Substitutions in a minibinder against a Haladaptatus output domain protein

The target is a halobacterial output domain-containing protein from Haladaptatus.

Target sequence: MSNEDSPNSDDGDPPKGIQLQYDWSSTEPSTAVVETTAQAANCDHRELSPLYDSIDPDAFDAILARTRTNIDTTTSISFTYAGYSVTVHSTGTIHVAPV

Starting minibinder sequence: QLLLYLRVRLRKDGTVTVTMRFLKKKTGAVYWITITGPYKKVLAMFVAAVEENKAPEFPEVEEVVPDENGEKVDFLETYKRLQ

Computed backbone of the complex, before any changes:
């Protein structure tokens, strides 16, 4: 007897991540990271470890601010937060997936 | 914060991947940042990362990975020249 699951419809595979789209002119990237990760974890953002334990949020926002004035869809920053792999694109897309 | 490690890889299509390891002096925690994109943008983001993290000392170890033609970029050398 075997249990066989696919990534989207099968329960045997690791949980898939999520992808959300933000407007960096409206939302700070550090805030978006916490919100998206909370959604991936299915919890309130206050239940996550502080982002500062994983990266410097002010530095992270400043780094991305230097790229948001350009049209460049290939630039991204990746790091680990709260047990998730987080990738933030200059275009506003955030991917969060379990490590 | 300290920059402990830097790895820069140039791809033949002109994109660059830079991986940095930072040490938070207050907590002893280590975190990794990887930036990918066109050379000029990644260089600018590298400079911003060093400055915003107040990392005044550079690592003893930098890995510069050449592309298949032997071409490479050295971000530490470039950063020092720009200062």
């Amino acid at each position: 007897m075997s249990n066989e699951d696919s990534p989207n419809s099968d329960d045997g595979d690791p949980p898939k991540g999520i992808q959300l789209q933000y407007d960096w002119s409206s939302t700070e990237p550090s805030t978006a990271v916490v919100e998206t990760t909370a959604q991936a974890a299915n919890c309130d953002h206050r239940e996550l470890s502080p982002l500062y334990d994983s990266i410097d949020p002010d530095a992270f926002d400043a780094i991305l601010a230097r790229t948001r004035t350009n049209i460049d869809t290939t630039t991204s920053i990746s790091f680990t937060y709260a047990g998730y792999s987080v990738t933030v694109h200059s275009t506003g897309t955030i991917h969060v997936a379990p490590v | 914060q300290l920059l402990l490690y830097l790895r820069v890889r140039l791809r033949k299509d002109g994109t660059v991947t830079v991986t940095m390891r930072f040490l938070k002096k207050k907590t002893g925690a280590v975190y990794w940042i990887t930036i990918t994109g066109p050379y000029k943008k990644v260089l600018a983001m590298f400079v911003a990362a060093v400055e915003e993290n107040k990392a005044p000392e550079f690592p003893e170890v930098e890995e510069v990975v050449p592309d298949e033609n032997g071409e490479k970029v050295d971000f530490l050398e470039t950063y020092k020249r720009l200062q």

All structures and effects on binding described here are computed predictions, not measurements.

The first variant, T78I, comes out behind the starting design in the prediction. Binder T78 sits in the second helix and has no steady contact with the target, yet with isoleucine there the model cannot place the binder with confidence. The contacts do not explain this. The starting design remains the template, meaning the best design so far, on which each new variant is built and against which it is judged.

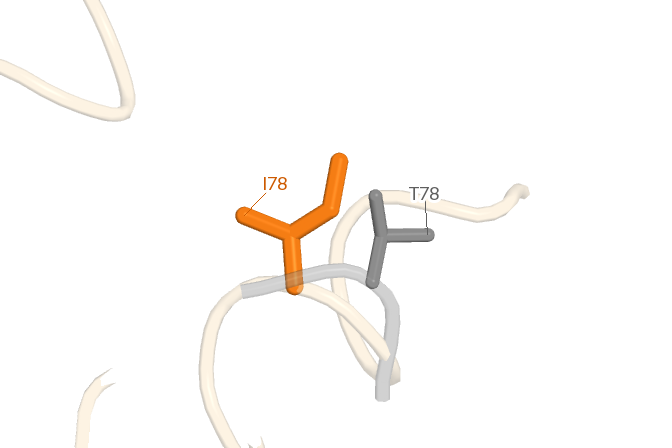
T78I is laid onto the template's pose, with the old side chain gray and the new one orange; target residues, blue in close-ups, are too distant to be drawn here. Only one of the repeated predictions is pictured each time, with dashes for its possible hydrogen bonds; the discussion ignores those that don't recur across predictions.

T34L is far less likely to bind than the template, by the model. Binder T34 lies in the third strand and makes a backbone-to-backbone hydrogen bond with target S78, pairing a strand from each protein. With leucine, no reliable binding mode emerges. Leucine has the same backbone groups to offer, so the effect is presumably indirect, perhaps on how the strand sits in this particular pairing.

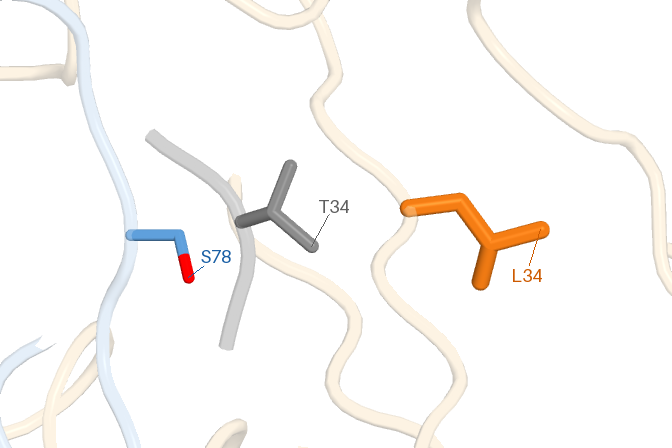
T34L is overlaid on the template's pose beside target S78.

With G37H, the prediction puts the variant far behind. Binder G37, further along the third strand, only grazes target T74 and T75, and the histidine variant has no well-defined position on the target. Glycine fits where other residues cannot, so a ring here may crowd the paired strands or strain the binder's own fold.

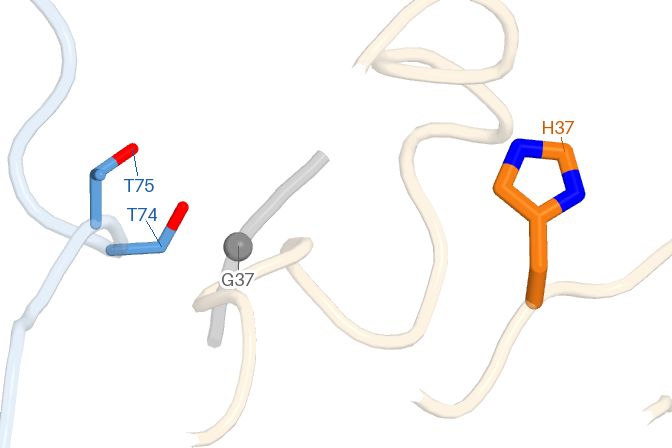
G37H is shown on the template's pose with target T74 and T75.

A48D comes out far behind in the prediction. In the template, A48 on the binder's first helix rests against target I63 and R66; with aspartate, the docking becomes uncertain. An acid near an arginine might look attractive, but it would also lie against an isoleucine, and the cost of stripping water from the carboxylate probably outweighs any charge pairing.

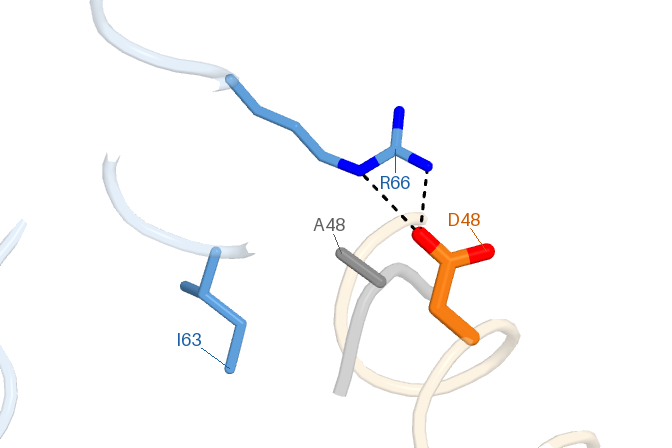
A48D is shown with target I63 and R66.

By the model, Y31S makes the design less likely to bind. The binder's Y31, in the third strand, lies against target S54 and I55, whereas the serine variant cannot be placed reliably. Serine keeps a hydroxyl but gives up the ring, which suggests that the reach and broad surface of tyrosine are what count here.

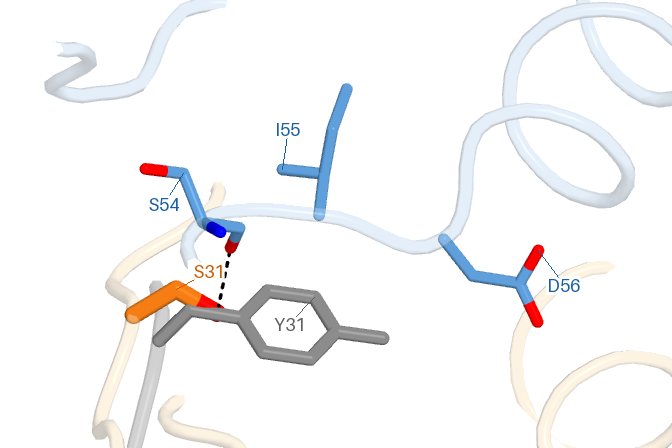
Y31S appears alongside target S54, I55 and D56.

E52L falls behind the template in the prediction. Binder E52, in the first helix, leans on target A59 and A62. Leucine would seem a reasonable partner for two alanines, but the model no longer settles on a complex. Those contacts alone do not account for the loss; the charge or solubility of glutamate may matter at this spot.

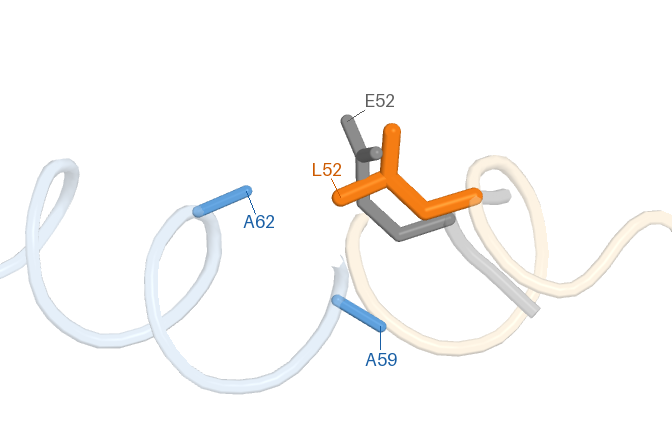
E52L is drawn with target A59 and A62.

The I33S variant is much less likely to bind, by the model. Binder I33 makes only glancing contact with target I77 and S78 from the third strand, and serine leaves the arrangement of the two chains in doubt. Isoleucine favors strand geometry and buries well, so it may support the binding edge more than its light contact suggests.

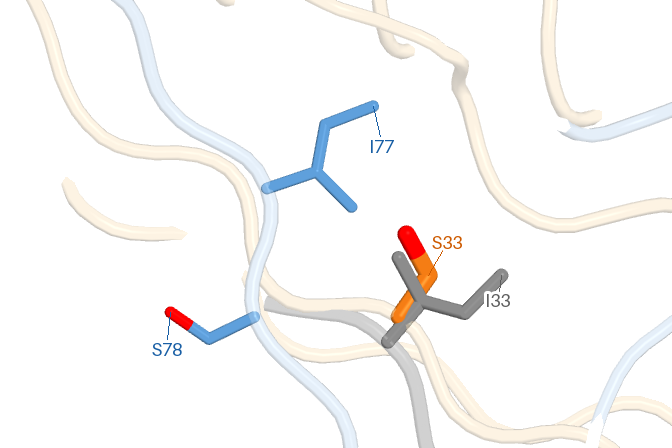
I33S is superimposed on the template's pose near target I77 and S78.

Q1N comes out behind in the prediction. The glutamine at the binder's N-terminus hydrogen-bonds to target D56, while asparagine keeps no steady contact with the target. The amide is the same but the side chain is one methylene shorter, so the simplest reading is that it no longer reaches.

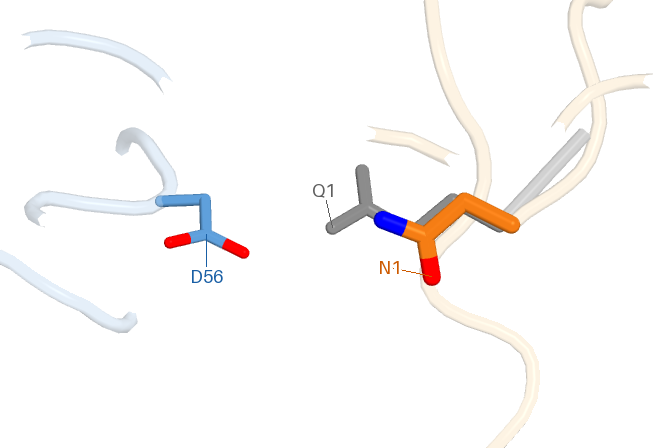
Q1N is shown with target D56.

A48S leaves the design far less likely to bind, by the model. The binder's alanine meets target I63 and R66, and with serine there is no dependable complex to inspect. Serine adds little bulk and no charge, so this result and A48D together point to polarity as the likely problem on this face of the first helix.

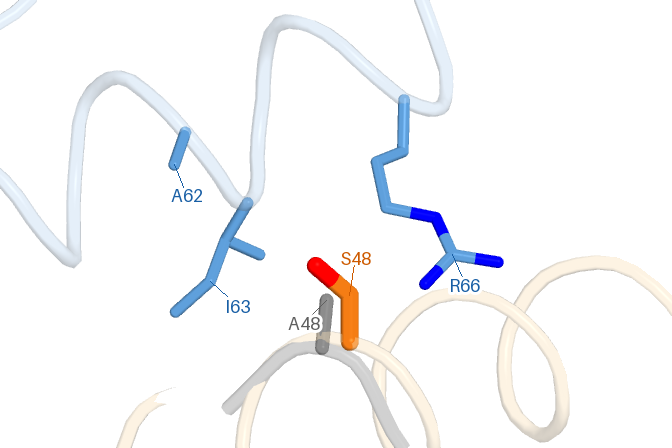
A48S is laid onto the template's pose with target A62, I63 and R66.

The prediction places L76A far behind the template. Binder L76 belongs to the second helix and has no lasting contact with the target, yet trimming it to alanine makes the placement of the binder uncertain. No lost contact explains that. The leucine may help hold the binder's own fold together, and with it the binding surface.

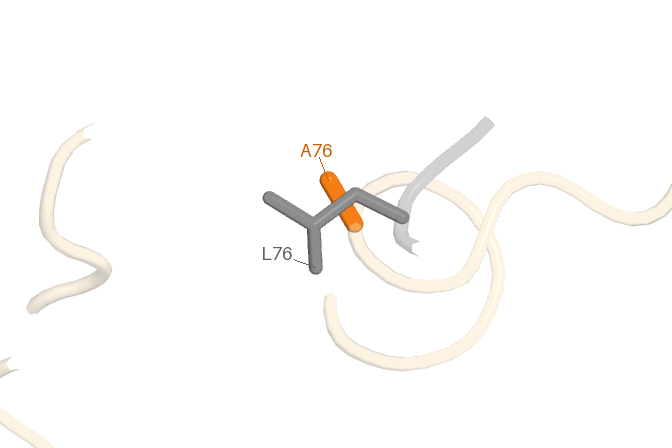
L76A is shown with no target residue near enough to draw.

A44E comes out ahead in the prediction and becomes the template. Binder A44, in the first helix, has no steady partner on the target, whereas the longer glutamate reaches target T67 and rests against it. Its neighbors adjust too: binder K41 now meets target T75, and binder E52 picks up target I63 as binder M45 lets go of it. The glutamate forms no salt bridge with the target, so the benefit plausibly comes from the added packing and a reseating of the helix.

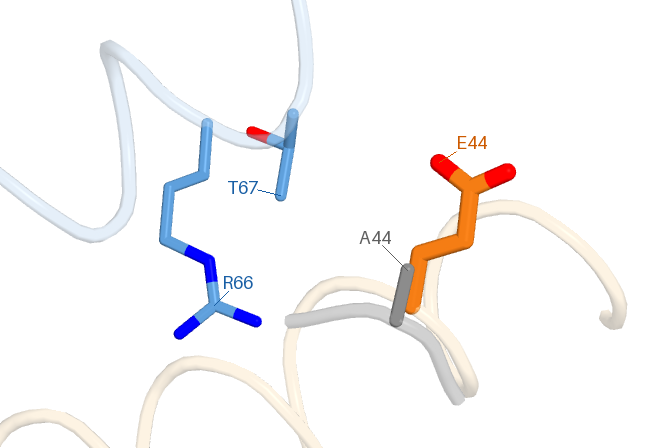
A44E is drawn with target R66 and T67.

Adding K24F makes the design more likely to bind, by the model, and A44E+K24F is carried forward as the template. Binder K24, in the second strand, hydrogen-bonds to the backbone of target Y52. Phenylalanine gives up that bond and lies against target Y52, I55 and D56, where the tyrosine and isoleucine offer a natural surface for an aromatic ring.

The whole binder shifts as well. Its T27 now contacts target D53 and hydrogen-bonds to that residue's backbone, and its A29 takes over from its Y31 against target S54. The backbone bonds from binder T34 to target S78 and from binder T36 to target S76 are lost as the strand pairing slides by two residues. The predicted gain may come from the ring, the new register or both.

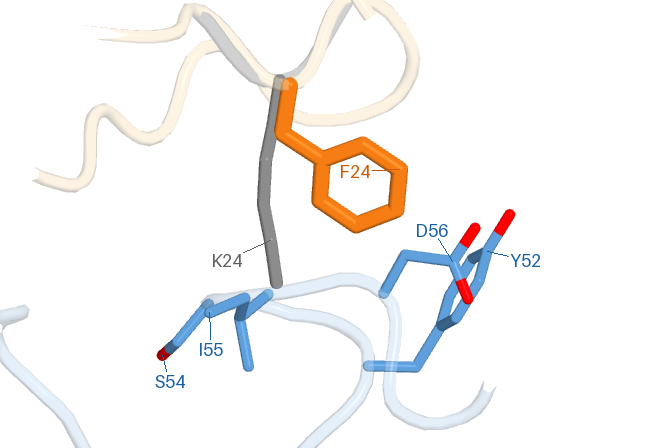
K24F is shown with target Y52, S54, I55 and D56, with the old binder laid onto the new pose.

T34H comes out about level with the template in the prediction and is not kept. In the shifted register, binder T34 shares a backbone hydrogen bond with target S76, and histidine preserves it. That fits a position that now works through its main chain. T34L was made in the earlier pose, so the two results are not directly comparable.

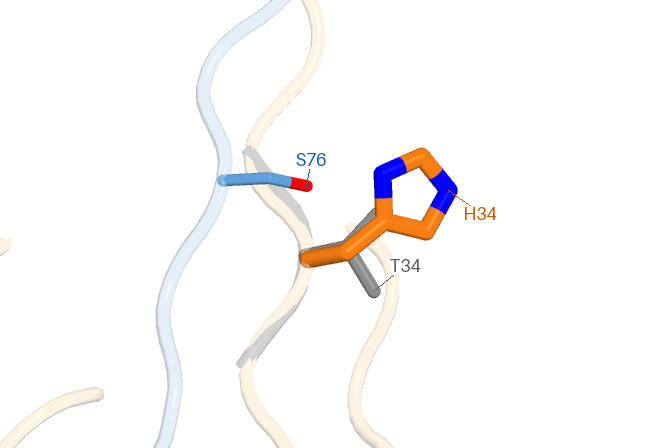
T34H appears beside target S76.

By the model, V30F is about as likely to bind as the template, so valine stays. Either residue at this position in the binder's third strand only brushes target F79. Elsewhere, binder K41 loses its contact with target D72 at no evident cost. Bringing one aromatic ring near another seems to add little unless the two actually pack together.

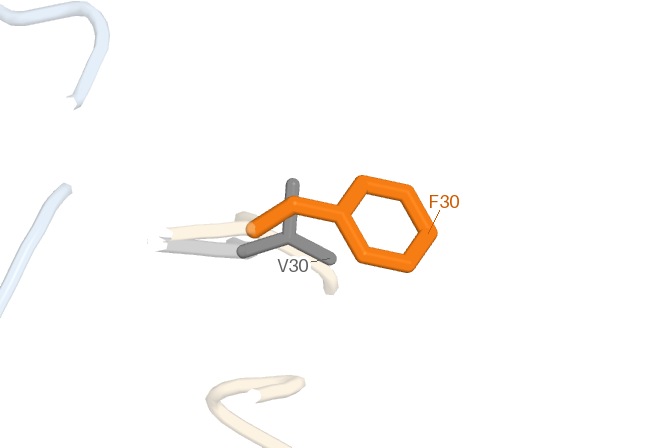
V30F is shown with no target residue close enough to include.

A48Q ends up behind in the prediction. Binder A48 now sits against target R66; glutamine keeps that contact and adds a hydrogen bond to the backbone of target A62. Binder Y31 also gains target F79, and binder K41 and M45 both reach target T73. In exchange, target D56 loses its hydrogen bond from binder Q1 and its contact with binder F24, and binder I35 leaves target T73. Accommodating the polar side chain apparently costs more across the interface than the new bond returns.

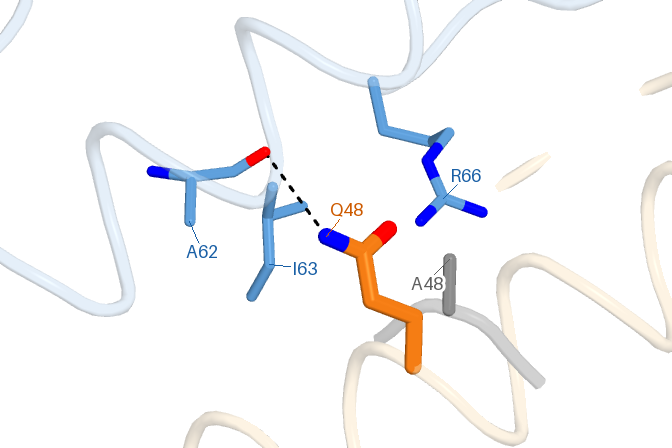
A48Q is drawn with target A62, I63 and R66.

With M45Y, the design is less likely to bind, by the model. From the binder's first helix, M45 nestles among target I63, R66, T67 and N70. Tyrosine keeps the last three but trades target I63 for T73. Meanwhile binder I35 loses target T73, and binder K41 loses both its backbone hydrogen bond to target N70 and its contact with target D72. Flexible methionine probably follows this surface better than a rigid ring, which seems to displace its neighbors.

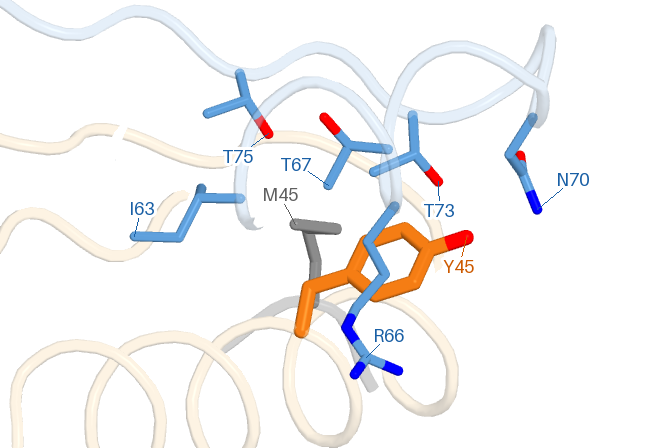
M45Y is shown among target I63, R66, T67, N70, T73 and T75.

T34I makes essentially no difference in the prediction, and the template is unchanged. The backbone bond between this binder position and target S76 persists with isoleucine. Threonine, histidine and isoleucine differ widely in shape and polarity, so their similar showing suggests that the side chain matters little in this register.

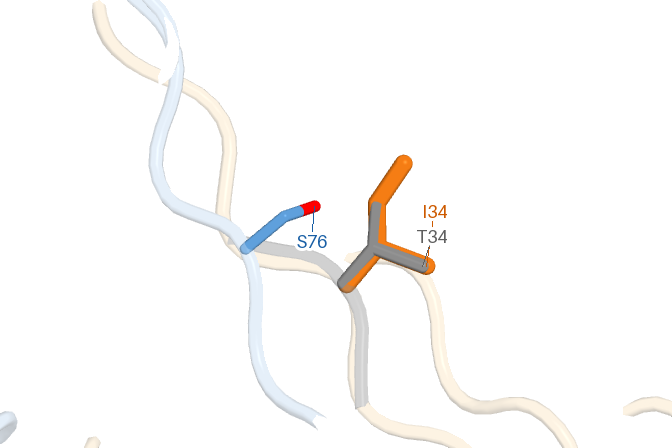
T34I is drawn next to target S76.

F24D comes out far behind in the prediction. The binder's phenylalanine covers target Y52, I55 and D56, and with aspartate the model finds no convincing way to dock the chains. The substitution removes the ring and would put a negative charge near target D56, so lost packing and repulsion may both contribute. That reading fits the predicted preference for phenylalanine over lysine as well.

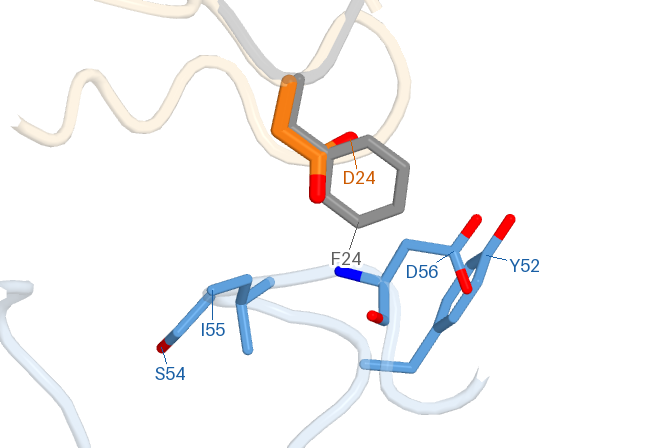
F24D is overlaid on the template's pose with target Y52, S54, I55 and D56.

The best design overall is A44E+K24F. It comes out far ahead of the starting design in the prediction, and its interface is modelled with confidence.

Final sequence: QLLLYLRVRLRKDGTVTVTMRFLFKKTGAVYWITITGPYKKVLEMFVAAVEENKAPEFPEVEEVVPDENGEKVDFLETYKRLQ

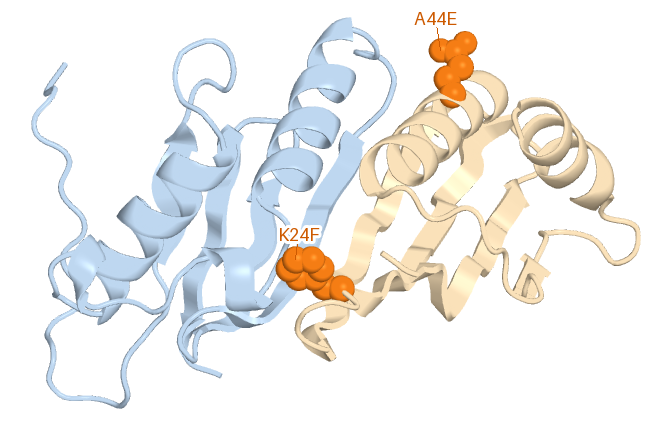
The whole final complex is shown with the target pale blue, the binder pale orange and the side chains changed by A44E+K24F as orange spheres.

The predictions favor a binder that pairs with the target's strand and holds the surfaces around it. Binder W32, T34 and T36 make backbone hydrogen bonds with target S78, S76 and T74, respectively, while binder I33, I35 and P38 lie against target I77, T73 and D72. Binder position 34 accepts threonine, histidine or isoleucine in this register. Results in the earlier pose argue against leucine there, and for keeping isoleucine at 33 and glycine at 37.

Over target Y52 to D56, the model prefers aromatic rings at binder positions 24 and 31, and glutamine over the shorter asparagine at position 1 to reach target D56. Binder K26 and T27 add hydrogen bonds to target Y52 and D53. An aspartate at binder position 24 or a serine at 31 is disfavored.

Against target A62 to N70, the predictions favor a flexible, nonpolar methionine over tyrosine at binder position 45, and alanine at 48 over every polar replacement tried. Binder E51 and E52 form salt bridges with target R66 in the final model. Glutamate at binder position 44 is favored when introduced, although it keeps no steady target contact after the pose shifts. Away from the interface, the model also prefers the binder's L76 and T78 to the replacements tried, possibly because they support the fold that presents these surfaces.